# Binder design against a Chitinophagaceae lipocalin-like domain-containing protein

Target sequence: MKKVLLAVLCSTLLFTSCKEEAKIDISYEKTLMDKHWVLTDLKNNPNVNVSTNTWTSTFGSVAPCLKDNRWFFKSTSDLSIDEYWTKCTSSAPDVANVFYVIQSENYIKIYTNKSNVDGSILVKGDFKMVDVNTFTIDERKQGTTAAITISNIYTYKKQLQ

Starting minibinder: SEELEELLEELELKLEFLELRLNFLIDYFEAKNGKKYTPQGPSPNGGSEYSNSPGPFPSKFTDKEMIEKAIEVIEEIIEVIEEIIEVKEELNQ

All structures and binding outcomes here are computed, not measured.

## Candidate 1

Q: How does the starting binder respond to three swaps: phenylalanine 17 to methionine, proline 42 to aspartate and phenylalanine 57 to threonine?

A: The result is a predicted loss, so the start remains the reference, the best design so far. In the binder's first helix, Met17 gives up the target's Val38 and Lys158. In its loop, Asp42 leaves target Trp71, Val123 and Tyr154, Thr57 loses target Ala63 and Pro64, and the pose moves. Removing nonpolar rings probably weakens packing, though no swap can be singled out.

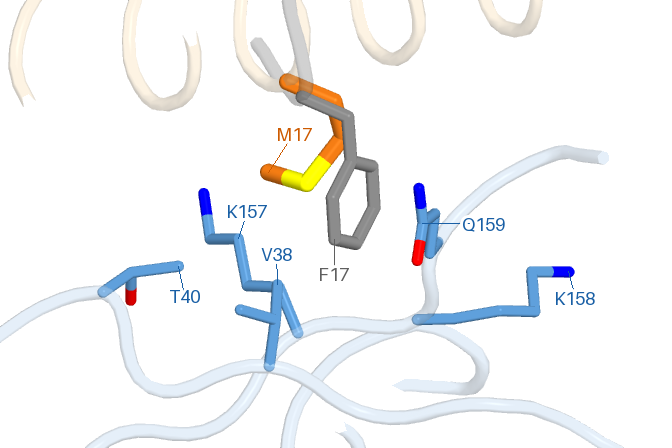
Phenylalanine 17 to methionine near target Val38, Lys157 and Gln159, with the old binder overlaid on the new pose (old side chain gray, new orange, target residues blue). Throughout, dashed lines are the polar contacts of just the one model drawn; a bond that most other predictions lack is treated as absent in the text.

## Candidate 2

Q: What follows from phenylalanine 17 to tyrosine, leucine 20 to tyrosine and asparagine 45 to phenylalanine?

A: This candidate ranks far worse and is dropped. Binder Leu20, in the first helix, had rested on target Thr40 and Phe59, and loop residue Asn45 had hydrogen-bonded to target Glu83. The added bulk may fit poorly, but the new pose is too uncertain to tell.

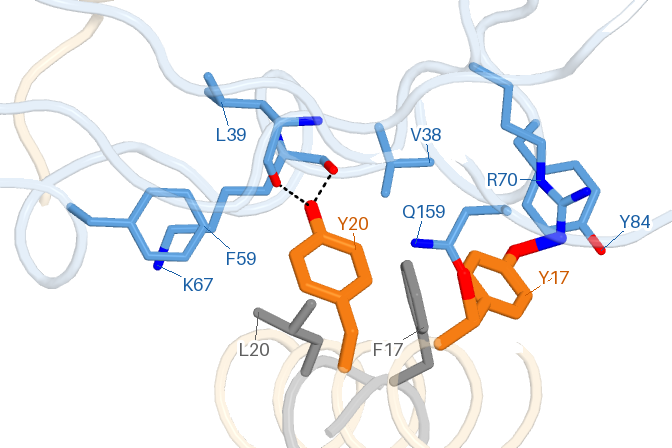
Phenylalanine 17 to tyrosine and leucine 20 to tyrosine, with target Val38, Phe59 and Lys67.

## Candidate 3

Q: What does asparagine 45 to tyrosine do alone?

A: Predicted affinity is about the same, and the reference stands. Binder Tyr45 loses the hydrogen bond to target Glu83, keeps Ala92 and adds Pro93. Ring packing seems to offset the lost polar contact.

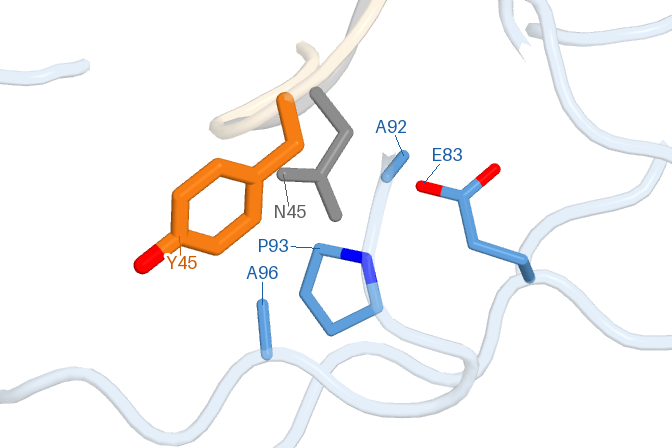
Asparagine 45 to tyrosine, with target Glu83, Ala92 and Pro93.

## Candidate 4

Q: How do leucine 20 to alanine, asparagine 45 to isoleucine and proline 58 to alanine fare?

A: They bring a large predicted loss and are discarded. Binder Ala20 no longer reaches target Thr40 or Phe59, and Ile45 only grazes target Ala92. In the loop, Ala58 keeps its backbone hydrogen bond to target Lys87 but loses Thr89. The pose also moves, plausibly because several supports weaken together.

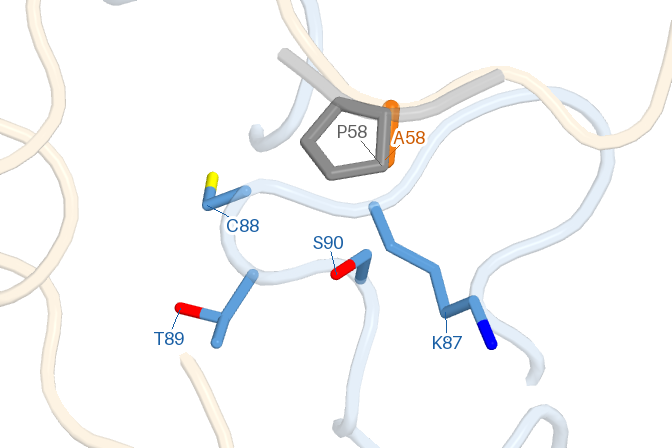
Proline 58 to alanine, with target Lys87, Thr89 and Ser90.

## Candidate 5

Q: What about phenylalanine 17 to leucine, asparagine 45 to tyrosine and serine 53 to valine?

A: This set is expected to enhance affinity and becomes the reference. Binder Leu17 retains only target Gln159, while nearby binder Leu13 adds target Asn133 and Lys157. Tyr45 again lies on target Ala92 and Pro93, and loop position 53 has no lasting contact before or after. The smaller Leu17 may let the helix settle differently, but its contribution is not isolated.

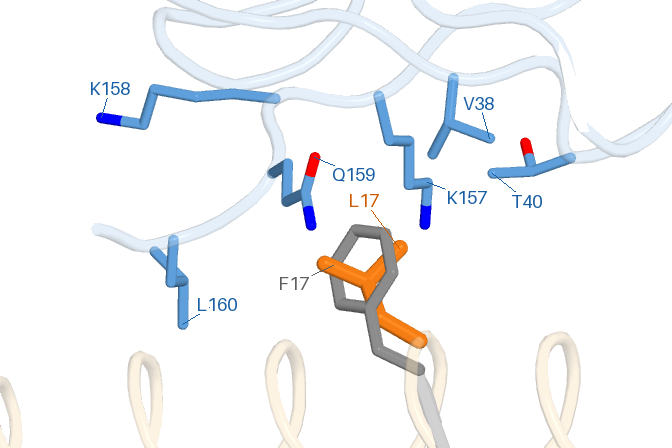
Phenylalanine 17 to leucine, with target Val38, Lys157 and Gln159.

## Candidate 6

Q: Does arginine 21 to glutamine, in the first helix, matter?

A: The ranking is essentially level, so Arg21 stays. It forms a salt bridge with target Asp68 and leans on Tyr84 and Trp85, but sits near the target's positive Arg70. Gln21 keeps Trp85 and hydrogen-bonds to Arg70, so relief from repulsion may balance the lost bridge.

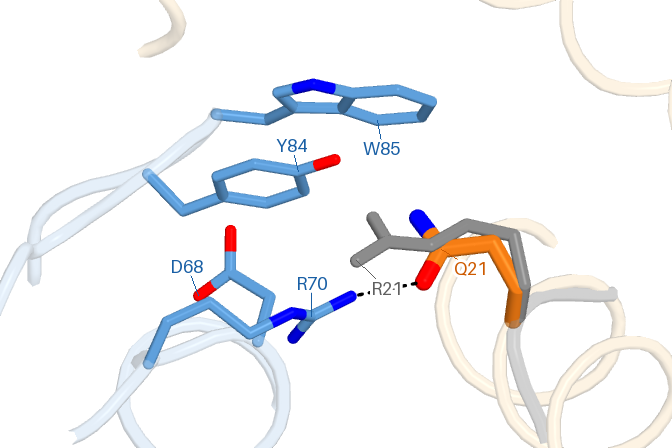
Arginine 21 to glutamine, with target Asp68, Arg70 and Trp85.

## Candidate 7

Q: What comes of proline 39 to methionine, glutamine 40 to leucine and phenylalanine 57 to tyrosine, all in the loop?

A: No clear change is predicted, and none is adopted. Binder Met39 packs against target Leu66, which proline only brushed. Leu40 keeps target Leu42 but cannot hydrogen-bond to Asn152 as glutamine did, and Tyr57 loses target Ala63. These effects may cancel.

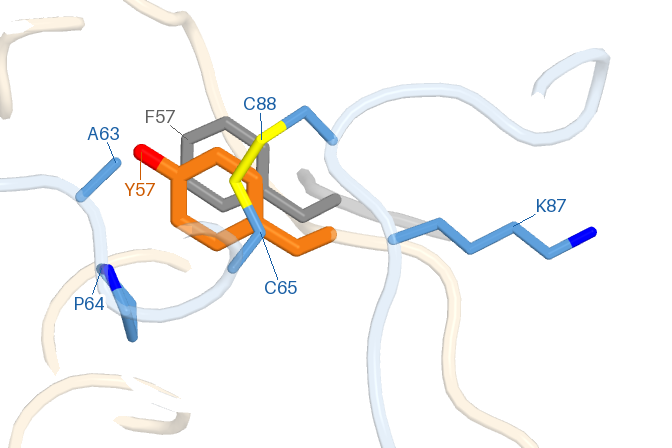
Phenylalanine 57 to tyrosine, with target Ala63, Pro64 and Cys65.

## Candidate 8

Q: How do leucine 17 to phenylalanine, leucine 20 to tyrosine and arginine 21 to leucine compare with the reference?

A: They rank much worse and are set aside. Binder Phe17 touches only target Gln159, as leucine did. Tyr20 loses target Phe59 but reaches Val38, Leu39 and Lys67, hydrogen-bonding to the Lys67 backbone. Leu21 forfeits target Asp68 and Tyr84. The new tyrosine contacts apparently cannot offset the combined disruption.

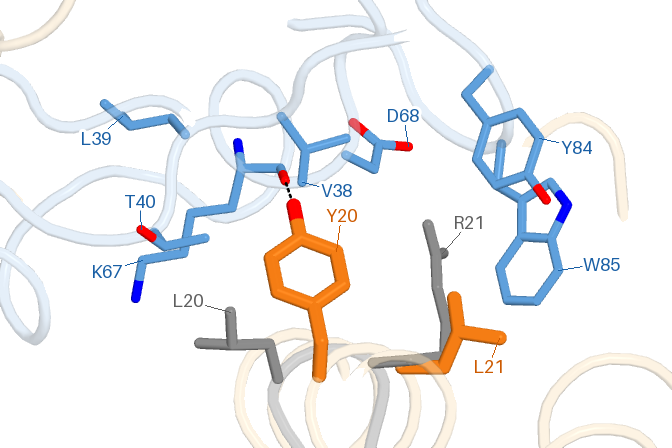
Leucine 20 to tyrosine and arginine 21 to leucine, with target Val38, Lys67, Asp68 and Trp85.

## Candidate 9

Q: What is the effect of leucine 13 to methionine, arginine 21 to lysine and serine 59 to aspartate?

A: They are expected to reduce affinity sharply, so the reference holds. Binder Met13 loses target Lys157. Lys21 remains near the like-charged target Arg70 without the compensating bridge to Asp68. In the loop, Ser59 and Lys60 had both hydrogen-bonded to the backbone of target Trp85, and both bonds disappear, which may loosen that stretch.

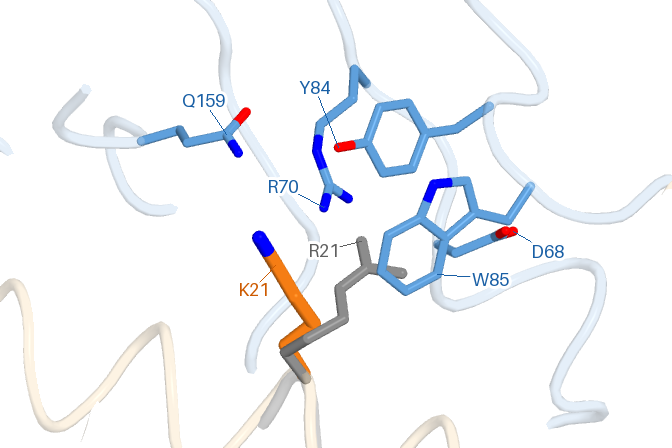
Arginine 21 to lysine, with target Asp68, Arg70 and Trp85.

## Candidate 10

Q: What does proline 39 to methionine do by itself?

A: It gives a predicted gain and is carried forward in the new reference. Where proline skimmed target Leu66, the long, flexible, nonpolar Met39 settles against Cys65, Leu66 and Cys88, probably covering a hydrophobic patch. The accompanying swaps in candidate 7 may have masked this benefit.

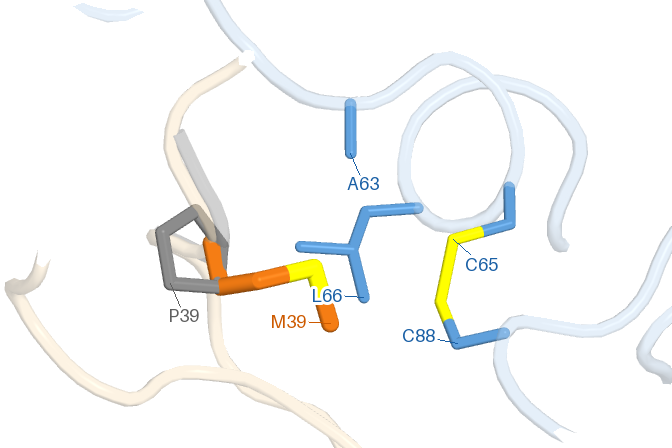
Proline 39 to methionine, with target Cys65, Leu66 and Cys88.

## Candidate 11

Q: Where do arginine 21 to glutamine, methionine 39 to valine and glycine 55 to tyrosine lead?

A: A large loss is predicted, and the swaps are dropped. Binder Val39 touches target Ala63 instead of the Cys65, Leu66 and Cys88 patch. Gln21 keeps only target Trp85, and loop position 55 has no stable contact either way. Since Gln21 alone was neutral earlier, the shorter Val39 or the loss of glycine's flexibility is a likelier cause.

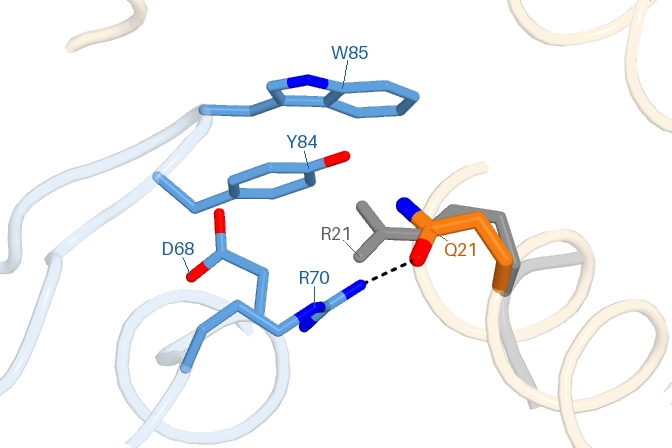
Arginine 21 to glutamine, with target Asp68, Arg70 and Trp85.

## Candidate 12

Q: How does the binder take leucine 13 to glutamate, leucine 20 to tyrosine and arginine 21 to leucine?

A: It ranks far worse, leaving the reference in place. The charged Glu13 loses leucine's packing on target Asn133, Lys157 and Leu160, and Leu21 again gives up target Asp68. Tyr20 hydrogen-bonds to the target backbone at Leu39 and Lys67 but leaves Thr40. Every candidate with Tyr20 so far fares badly, though always alongside other swaps.

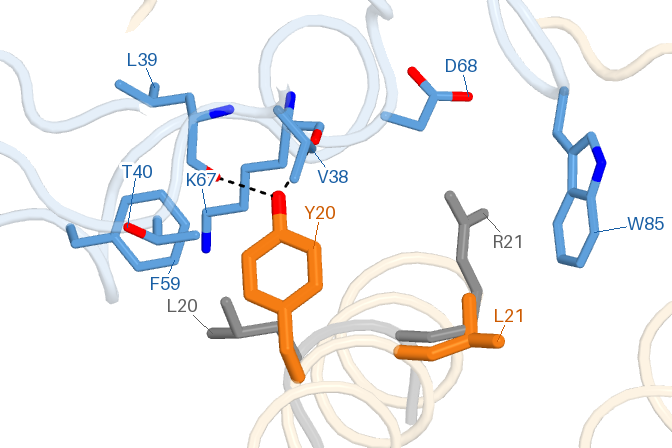
Leucine 20 to tyrosine and arginine 21 to leucine, with target Leu39, Phe59, Lys67 and Asp68.

## Candidate 13

Q: What happens with glutamate 49 to arginine, a charge reversal in the loop?

A: Predicted affinity holds steady, and the swap is not kept. Binder Glu49 has no lasting target contact and Arg49 merely grazes target Asn152, so charge seems to matter little here.

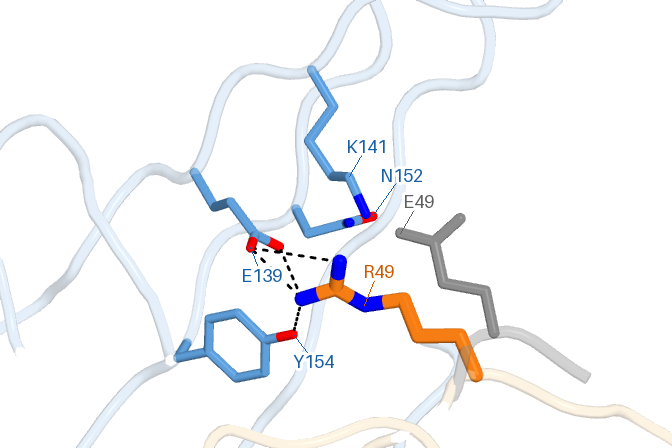
Glutamate 49 to arginine, with target Glu139, Lys141 and Asn152.

## Candidate 14

Q: What does leucine 13 to valine change?

A: It is expected to reduce affinity, so Leu13 remains. Binder Val13 keeps target Leu160 but loses Asn133 and Lys157. Valine is still nonpolar, which suggests that reach matters, and its lower helix propensity may also cost something.

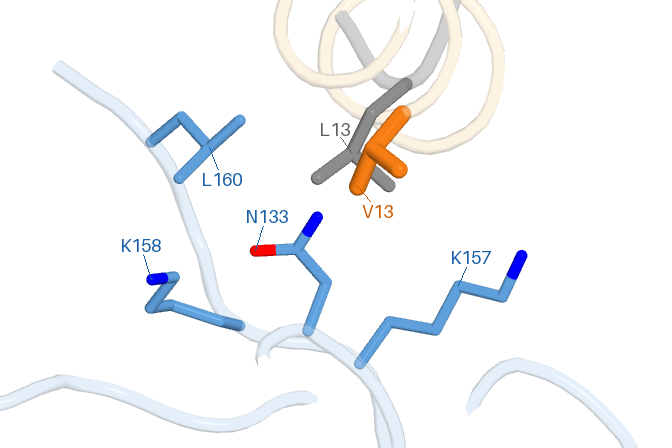
Leucine 13 to valine, with target Asn133, Lys157 and Leu160.

## Candidate 15

Q: How does glutamate 16 to aspartate, in the first helix, rank?

A: It ranks about equal, and Glu16 is retained. The shorter binder Asp16 stops packing against target Lys157 but preserves the salt bridge to it, so either acid appears to serve.

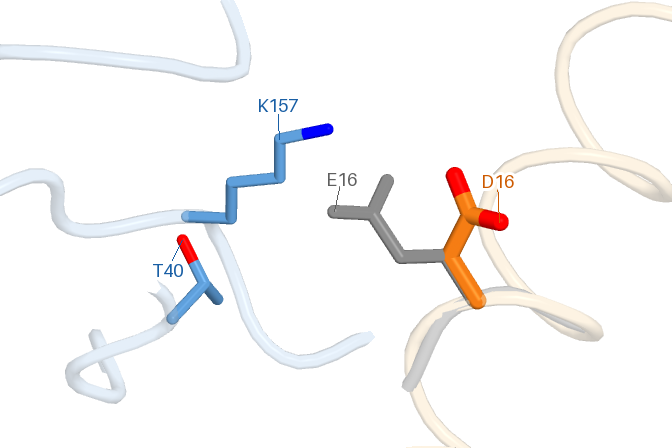
Glutamate 16 to aspartate, with target Thr40 and Lys157.

## Candidate 16

Q: What results from glycine 47 to alanine in the loop?

A: The prediction hardly moves, and the reference is unchanged. Binder Gly47 only brushes target Leu66, and Ala47 makes no consistent contact, so little seems to be at stake.

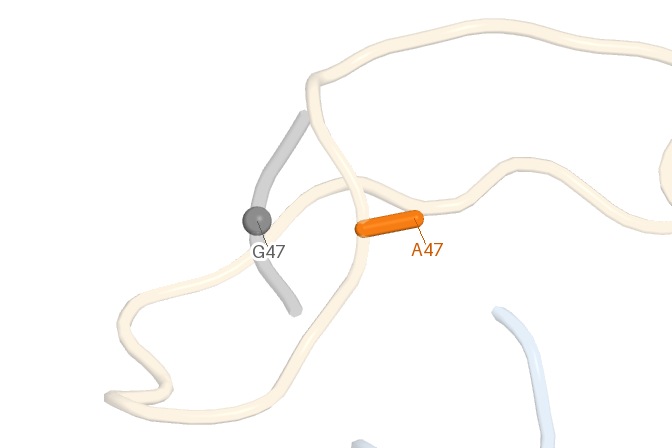
Glycine 47 to alanine, with the old binder overlaid on the new pose and no target residue near enough to draw.

## Candidate 17

Q: What does tyrosine 37 to phenylalanine do in the loop?

A: Neither gain nor loss is predicted, so Tyr37 stays. Both binder rings lie along target Ser61, Val62, Ala63 and Pro64, suggesting that the hydroxyl is dispensable.

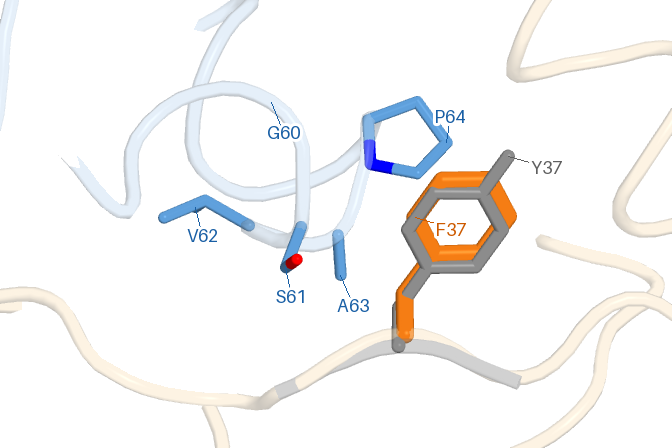
Tyrosine 37 to phenylalanine, with target Ser61, Val62, Ala63 and Pro64.

## Candidate 18

Q: What follows from aspartate 27 to valine in the first helix?

A: The swap brings a large predicted loss and is rejected. Binder Val27 still touches target Pro64 but cannot form aspartate's salt bridge with Lys67. With nothing else swapped, that charge pair is the likeliest explanation.

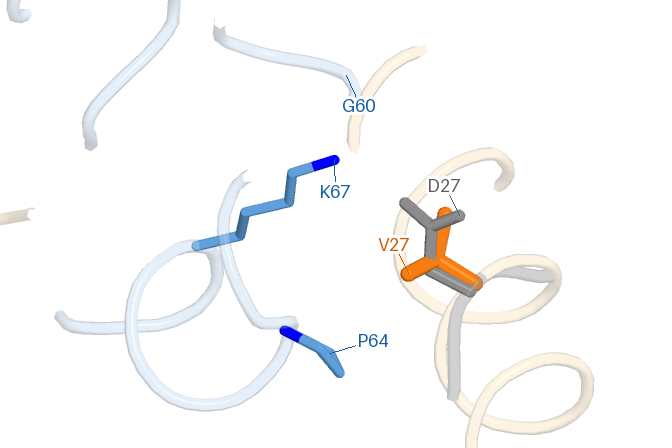
Aspartate 27 to valine, with target Pro64 and Lys67.

## The final design

Candidate 10 is the overall best. It carries Leu17, Met39, Tyr45 and Val53, ranks far better than the start and has a confidently predicted interface.

Final sequence: SEELEELLEELELKLELLELRLNFLIDYFEAKNGKKYTMQGPSPYGGSEYSNVPGPFPSKFTDKEMIEKAIEVIEEIIEVIEEIIEVKEELNQ

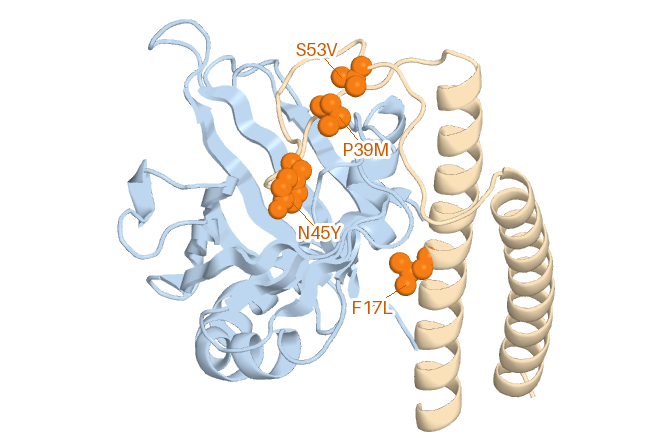
The final complex, with the target pale blue, the binder pale orange and side chains that differ from the start as orange spheres.

## What this target wants from a binder

Along the binder's first helix, the predictions favor Asp27 opposite target Lys67 and leucine over valine at 13. Position 16 accepts either acid facing target Lys157, and 21 accepts arginine or glutamine. Leu17 and Leu20 are also favored, though only on evidence from combined swaps.

In the binder's loop, they favor a long nonpolar methionine at 39 against target Cys65, Leu66 and Cys88, and an aromatic ring at 37. Positions 45, 47 and 49 tolerate the single swaps tried. The modelled interface also rests on binder Pro42 and Phe57, backbone hydrogen bonds from Thr38, Pro58 and Lys60, and a cluster around target Trp85 that includes binder Phe24, Leu25 and Phe61, which were never varied.

The predictions argue most directly against replacing Asp27 with valine or shortening Leu13. Less certainly, they discourage tyrosine or alanine at 20, leucine or lysine at 21, valine at 39, and aspartate at 42 or 59.